# Side-chain substitutions in a minibinder for a bacterial polyketide cyclase

The target is a bacterial polyketide cyclase, possibly a single domain of it.

Target sequence: MKDLMEELAAVERRVADGQVPAGPAKVVSMTRTYAADQEDVWDALTDVRRLSRWFLPVSGELEPGGRYQFEGNAGGVVRECDPPRRFVVTWEMAPQGGADASLVEVTLAEVADGTRLELVHRAQVPPEMWDQFGPGAVGVGWDGALLGLALHLRGEQMEGTPDEIAADPAVGEFNRAAAQAWGEAHRTAGAGDDEVARTVAATTGFYVPAPPAAD

Starting binder: GGVIKKRMNRMPEEFQEQYDKFLKRYRELEEEFAAAGGDDPDLRDQLSRLLWTMYMHYMMYFTVQ

Predicted complex (target, then binder):
């Protein structure tokens, strides 16, 4: 519990309007520092075996022009790769024709106490999804990934069964606090109080289970 | 069942089917782990990775929408 909330507090979050090749897009950005060498952080982000340990099983080639696929999840093409500093990939459930509509950019920089990571996801978001969930739908998911990376870099693992993790109050508190933090980033970007409250509630409902039944 | 499975029931069938594949693999590894005496470090590591895989599968849903 305490460790998870410290990891959540380490992240700065931003919401903005932006562009992708396919047109206007929403932008969610996250920045944090990991207490690890830049080369180790880069390796954790780009080595298939490491990604499969802390994130999702993945296949493909992580070189410019290469195609990657997380099992049953995101896949895409590596658009840019400047080791050990930066990569840009398309990020999609299934291959789409046409101009890029969803891009994930990760940038690393050496700093005094470790490695600063910035993750920027630029994507065209269905208007109904944005109206209902705001930035937190995408954002809380990335908060989970950045937590997983932090644990991995320290040699830590989550323990228990799938059901124990899903019901863990500390995980629920992390996701609830993440949804609230994305609500504040949304407000800073210009969203009104009613929109923030509505979208935080919807995002929280998705990521945090209802209390167990009394029986 | 379980908490994650209940959450997955709200998702498109393709996403649920992938979760079910991971869960089946997890249960198979649990049986192998128990048959090996409940202390094989390689099987414990595989169980831990697959546990995280199932959690991250759920968490990343909206990023591909």
């Amino acid at each position: 519990m305490k460790d998870l909330m410290e990891e959540l507090a380490a992240v700065e979050r931003r919401v903005a309007d932006g562009q992708v090749p396919a047109g206007p897009a929403k932008v969610v950005s996250m920045t944090r520092t990991y207490a690890a060498d830049q080369e180790d952080v880069w390796d954790a982000l780009t080595d298939v075996r490491r990604l499969s340990r802390w994130f999702l099983p993945v296949s493909g080639e992580l070189e410019p022009g290469g195609r990657y696929q997380f099992e049953g999840n995101a896949g895409g093409v590596v658009r840019e790769c400047d080791p050990p500093r930066r990569f840009v990939v398309t990020w999609e459930m299934a291959p789409q024709g046409g101009a890029d509509a969803s891009l994930v950019e990760v940038t690393l920089a050496e700093v005094a106490d470790g490695t600063r990571l910035e993750l920027v996801h630029r994507a065209q978001v269905p208007p109904e999804m944005w109206d209902q969930f705001g930035p937190g739908a995408v954002g809380v998911g990335w908060d989970g990934a950045l937590l997983g990376l932090a644990l991995h870099l320290r040699g830590e693992q989550m323990e228990g069964t799938p059901d124990e993790i899903a019901a863990d109050p500390a995980v629920g508190e992390f996701n609830r606090a993440a949804a609230q933090a994305w609500g504040e980033a949304h407000r800073t970007a210009g969203a009104g109080d009613d929109e923030v409250a509505r979208t935080v509630a919807a995002t929280t409902g998705f990521y945090v289970p209802a209390p167990p039944a009394a029986d | 069942g379980g908490v994650i499975k209940k959450r997955m029931n709200r998702m498109p069938e393709e996403f649920q089917e992938q979760y079910d594949k991971f869960l089946k693999r997890y249960r198979e590894l649990e049986e192998e782990f128990a048959a090996a005496g409940g202390d094989d470090p390689d099987l414990r590591d595989q169980l831990s990775r697959l546990l995280w895989t199932m959690y991250m599968h759920y968490m990343m849903y909206f990023t591909v929408q």

All structures and binding effects here are computed, so experiments could show something different.

## Binder helices 1 and 2, and position 57

In the starting design, our first reference, Ile4 of binder helix 1 rests on target Ala166. What does I4L do?

Predicted affinity is about unchanged, so the reference stays. Leucine touches the same alanine, suggesting that either branched shape fits.

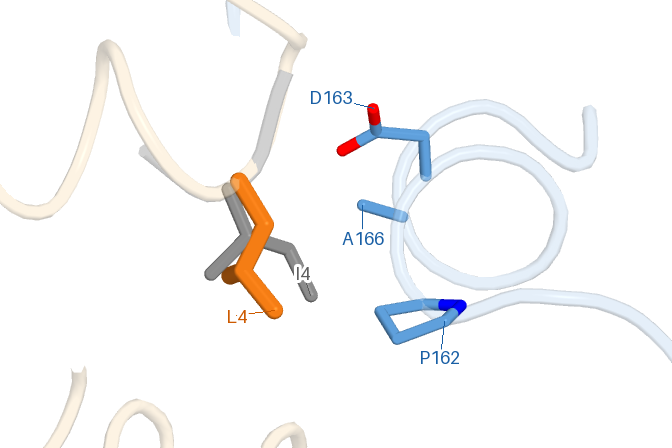
I4L beside target Pro162, Asp163 and Ala166, with the old side chain gray, the new one orange and target residues blue. Each close-up shows one of several predicted models, with close polar atoms joined by dashes; the discussion ignores those that don't recur across predictions.

Binder Phe15, in helix 2, lies against target Asn73 and Met93, while His57 in binder helix 3 hydrogen-bonds to that asparagine. What follows from F15S with H57Y?

The pair is predicted to impair binding severely and is dropped. The variant cannot be placed reliably on the target, and this step alone cannot apportion the damage.

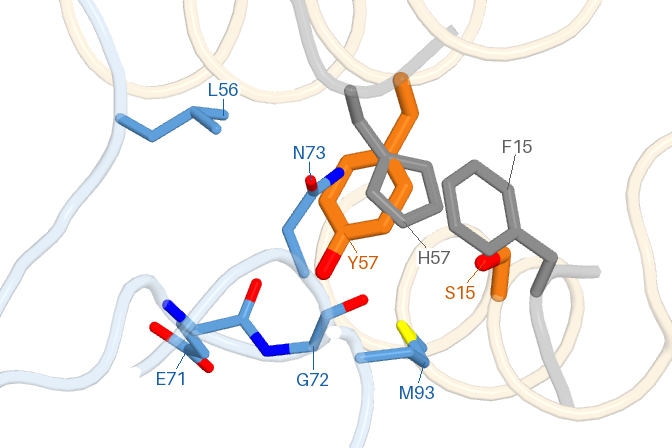
F15S and H57Y, overlaid on the reference pose near target Gly72, Asn73 and Met93.

What if F15S alone replaces the ring touching target Asn73 and Met93?

Predicted affinity again falls sharply, and the binder keeps Phe15. No dependable pose emerges. Small, polar serine probably cannot replace the ring's hydrophobic packing. Since F15S suffices for a large loss, the effect of H57Y remains unknown.

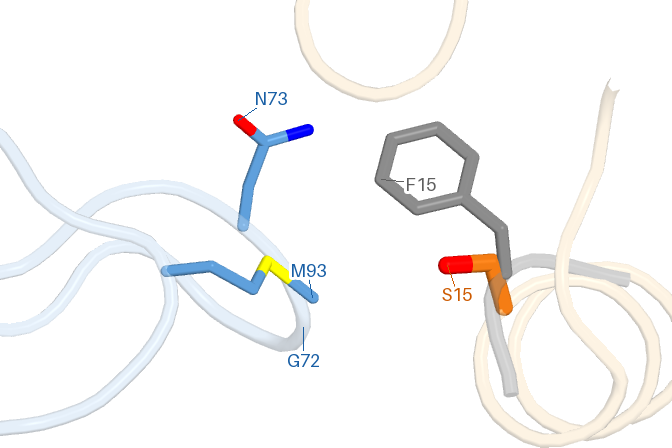
F15S, overlaid on the reference pose near target Gly72, Asn73 and Met93.

## Along binder helix 3

Binder Tyr55 sits against target Ile165 and Val171. How does Y55F, which removes only the hydroxyl, fare?

It is predicted to bind far worse and is discarded. Its placement is uncertain, but in a later design Tyr55 hydrogen-bonds to target Asn175, so the hydroxyl may provide a polar anchor.

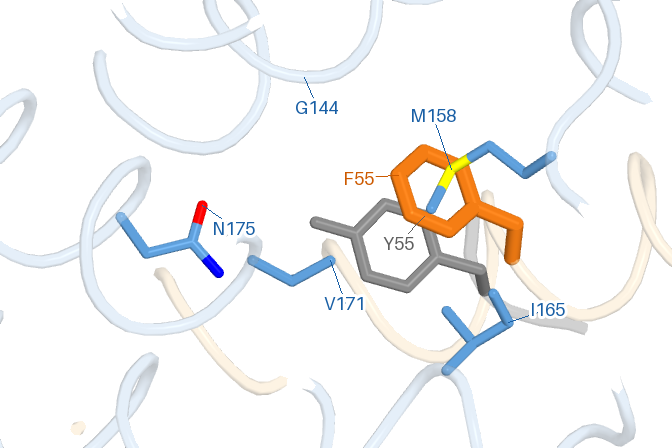
Y55F, overlaid on the reference pose near target Ile165, Val171 and Asn175.

Near the helix's end, binder Val64 touches target Ala74, Glu92 and Met93. What is the effect of V64L?

Predicted affinity decreases, so valine stays. Leucine keeps those partners and adds target Asn73. The contacts do not explain the loss, though the larger side chain may fit awkwardly.

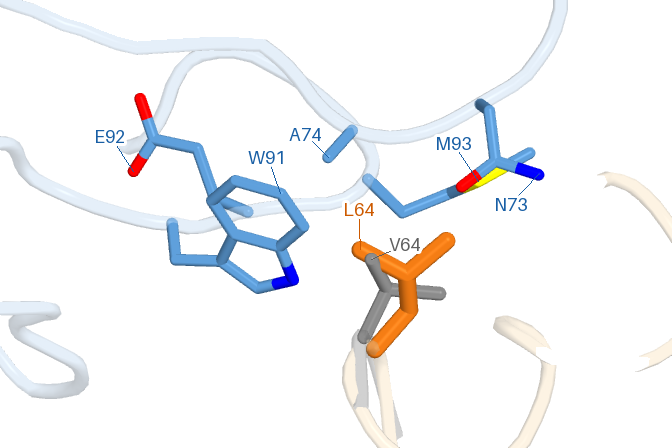
V64L among target Asn73, Ala74, Glu92 and Met93.

Binder Arg49 lies against target Arg53, which is also positive. What happens with R49D?

The substitution is predicted to improve binding and enters the reference. Asp49 forms a salt bridge with target Arg53, so relief of charge repulsion is a likely cause. Contacts also shift elsewhere: binder Arg7 and Arg10 gain hydrogen bonds to the target backbone, while binder Trp52 and His57 lose hydrogen bonds.

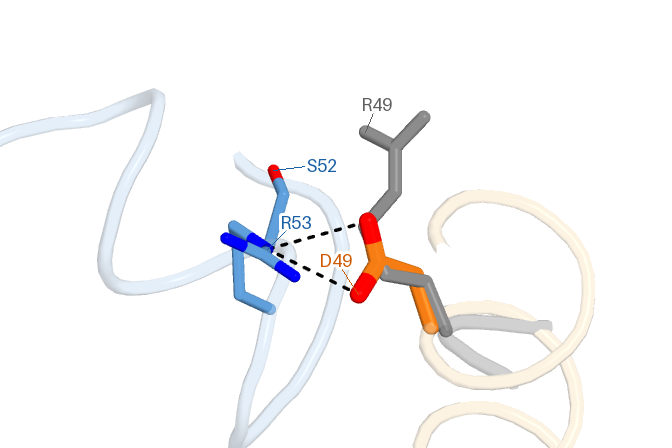
R49D beside target Ser52 and Arg53.

## Around target Phe206 and Tyr207

Phe62 in binder helix 3 nestles among target Met129, Phe133, Ala137, Val138, Phe206 and Tyr207. How does F62P compare?

This variant is predicted to bind worse and is set aside. Of those partners, proline reaches only Ala137, Phe206 and Tyr207. Reduced packing or strain in the helix may contribute in this design.

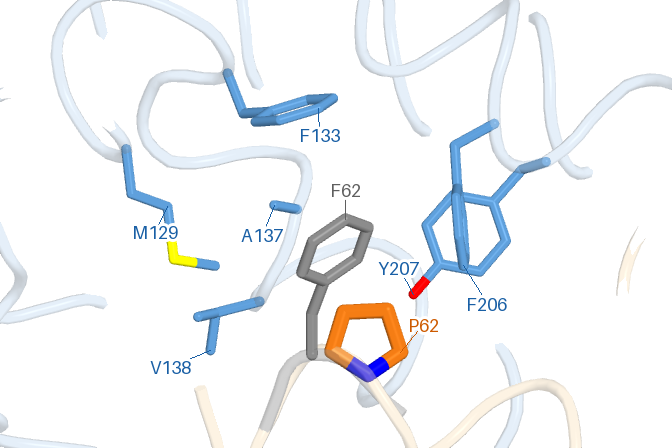
F62P among target Met129, Phe133, Ala137, Val138, Phe206 and Tyr207.

Binder Phe22 (helix 2) contacts target Glu71, and binder Tyr61 (helix 3) contacts target Phe206. What do F22V and Y61Q do together?

Predicted affinity falls, and neither is kept. Val22 has no lasting target contact, while Gln61 still meets Phe206. Losing either aromatic ring could be responsible.

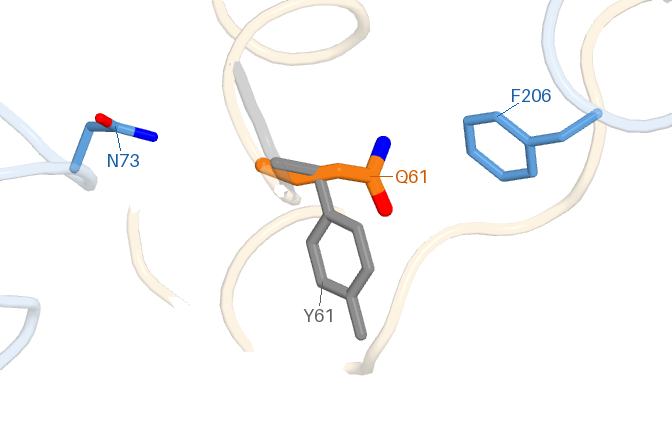
Y61Q beside target Asn73 and Phe206.

Binder Arg10, in helix 1, hydrogen-bonds to the backbone of target Gly205 and Phe206, and binder His57 now only grazes target Leu56 and Gly72. What about R10F with H57F?

Predicted binding stays much the same, as does the reference. Phe10 leans on target Phe206 and Phe57 on target Gly72, so new packing may offset the lost hydrogen bonds.

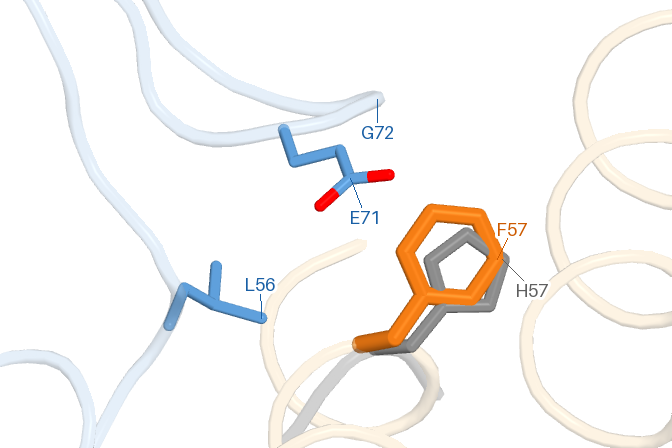
H57F near target Leu56, Glu71 and Gly72.

Arg7 in binder helix 1 hydrogen-bonds to the backbone of target Tyr207. How does R7M fare?

Predicted affinity holds roughly level, and the substitution is not adopted at this step. Methionine lies against target Pro209, suggesting that the hydrogen bond is dispensable.

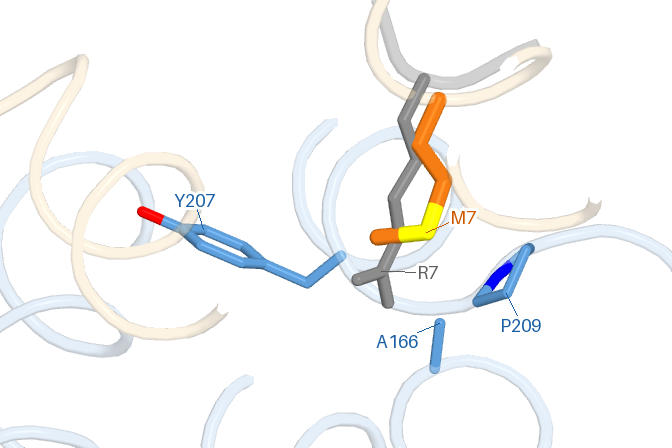
R7M near target Ala166, Tyr207 and Pro209.

Binder Phe62 still occupies the hydrophobic patch around target Phe133 and Phe206. What does F62K do?

The variant is predicted to bind about equally well, and phenylalanine stays. Lysine touches target Phe133, Ala137 and Phe206, perhaps through its hydrocarbon stem. It too sheds contacts, so reduced packing alone is unlikely to explain the proline result.

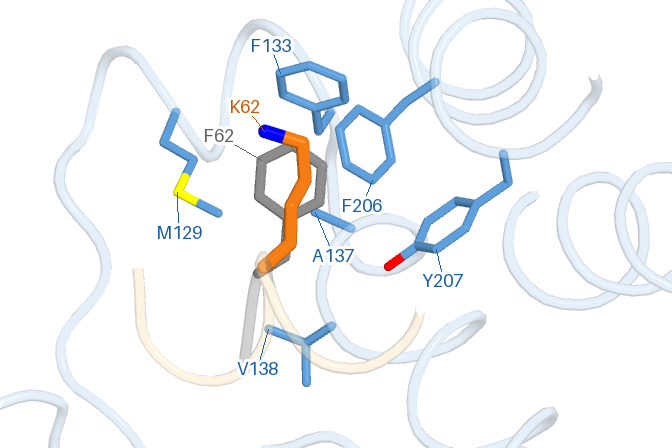
F62K among target Met129, Phe133, Ala137 and Phe206.

## Target residues 157 to 167 and the aromatic patch

In binder helix 3, Leu51 lies along target Met158 through Pro162, while Tyr58 touches target Phe206 and hydrogen-bonds to its backbone. What comes of L51A with Y58F?

Predicted affinity rises, and both join the reference. Ala51 touches just target Thr161 and Pro162, Phe58 meets target Phe206 and Tyr207, and binder Asp45 and Asp49 gain hydrogen bonds to target Gln157. Alanine may let the helix settle against this loop, but neither substitution is tested alone.

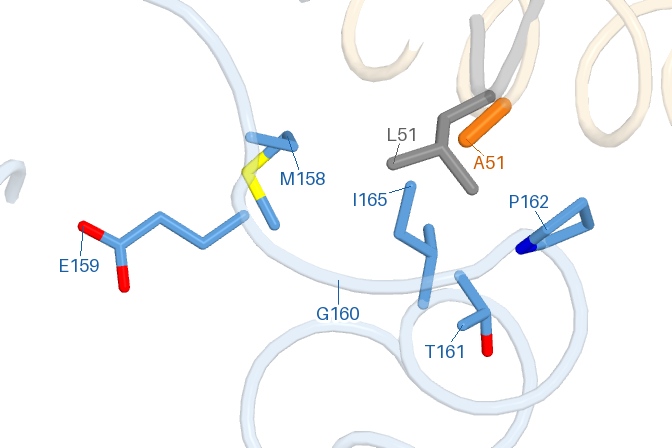
L51A beside target Met158 through Pro162 and Ile165.

Binder Ile4 now touches target Pro162 and Ala166, with a backbone hydrogen bond to Asp163. Binder Arg7 bonds to the backbone of target Ala166 and touches Pro209. What happens when I4L and R7M are combined here?

The pair is predicted to improve binding and is carried forward. Leu4 keeps the old contacts and adds packing against target Asp163, Met7 rests on target Pro209, and binder Val3 gains target Ala167 and Pro209. Helix 1 may sit more snugly. Each substitution was neutral earlier, so the gain may depend on their pairing or on the changed reference.

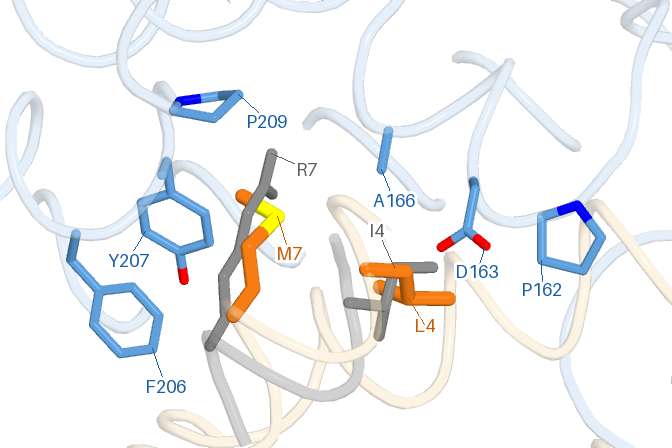
I4L and R7M near target Pro162, Asp163, Ala166 and Pro209.

Met11, in a binder loop, touches target Phe206, part of the patch holding binder Phe62. How does M11L with F62P compare?

There is little change in predicted affinity, and the reference stands. Leu11 keeps the Phe206 contact, while Pro62 again reaches only target Ala137, Phe206 and Tyr207. The contacts leave unclear whether M11L or the intervening substitutions make proline tolerable.

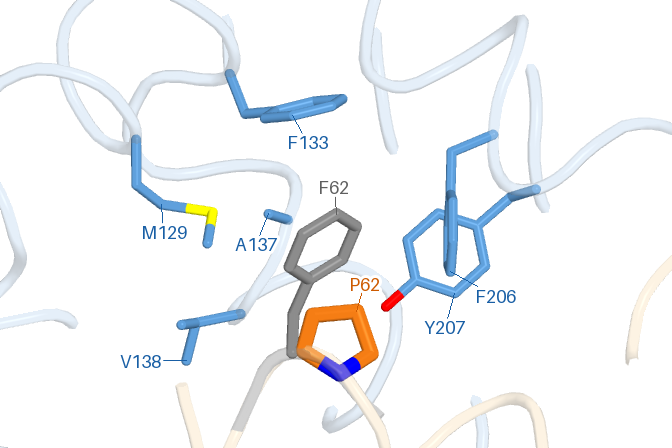
F62P near target Phe133, Ala137, Phe206 and Tyr207.

## Near target Gln157 and Arg53

In binder helix 3, Ser48 touches target Gln157, and Ala51 touches target Thr161 and Pro162. What results from S48D with A51L?

Together they are predicted to impair binding, so both are dropped. Asp48 still meets Gln157, and Leu51 spreads over target Glu159 through Pro162 and Ile165. The loss fits a preference for a small residue at 51, although the added negative charge could also contribute.

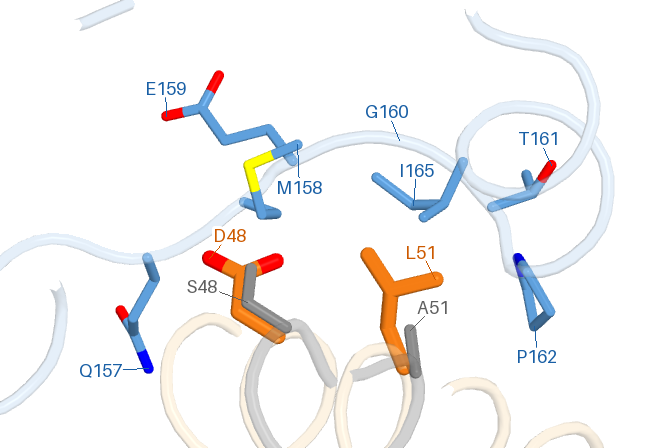
S48D and A51L along target Gln157 through Pro162 and Ile165.

Binder Ser48 contacts target Gln157, and binder Asp49 hydrogen-bonds to that glutamine while forming a salt bridge with target Arg53. What do S48E and D49N do?

Predicted affinity barely moves, and neither is adopted. Glu48 hydrogen-bonds to Gln157 but approaches the like charge of target Glu159. Asn49 hydrogen-bonds to target Arg53 and the backbone of Ser52 and Arg53, while binder Asp45 takes up the salt bridge. A neutral polar residue apparently can serve at 49 in this setting.

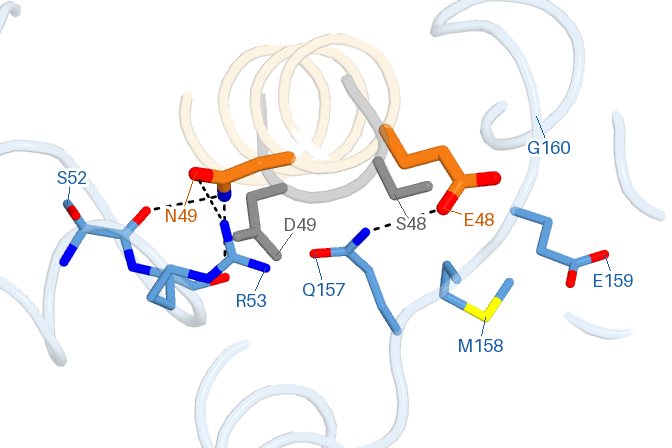
S48E and D49N near target Ser52, Arg53, Gln157 and Glu159.

## The whole interface

The best design carries I4L, R7M, R49D, L51A and Y58F. It is predicted to bind far better than the start, with a confidently modelled interface.

Final binder: GGVLKKMMNRMPEEFQEQYDKFLKRYRELEEEFAAAGGDDPDLRDQLSDLAWTMYMHFMMYFTVQ

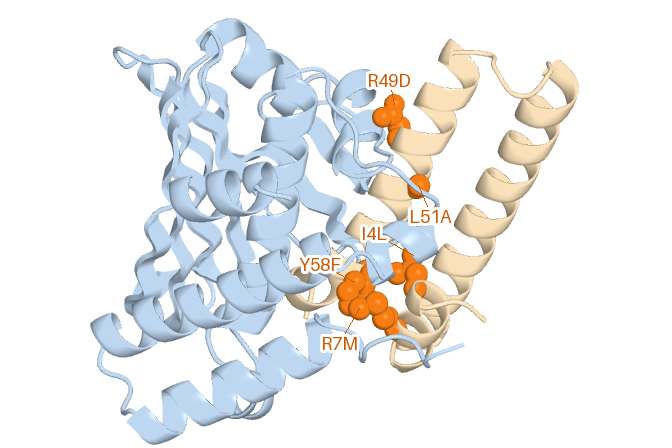
The final complex, with the target pale blue, the binder pale orange and side chains that differ from the start as orange spheres.

The predictions favor a binder whose helix 3 presents a broad hydrophobic face, including the untested Trp52, Met56, Met59 and Met60. The clearest preferences are for Phe15 against target Met93 and for Tyr55 with its hydroxyl. Facing target Arg53, position 49 favors aspartate, or possibly a neutral hydrogen-bonding residue. Binder Ala51 with Phe58, and Leu4 with Met7, are favored as pairs, while position 62 is more tolerant than its extensive contacts suggest.

In the binder, the predictions argue against serine at 15, phenylalanine at 55, arginine at 49 and leucine at 64, and against pairing Val22 with Gln61 or Asp48 with Leu51. Proline at 62 is a risk that depends on the rest of the design.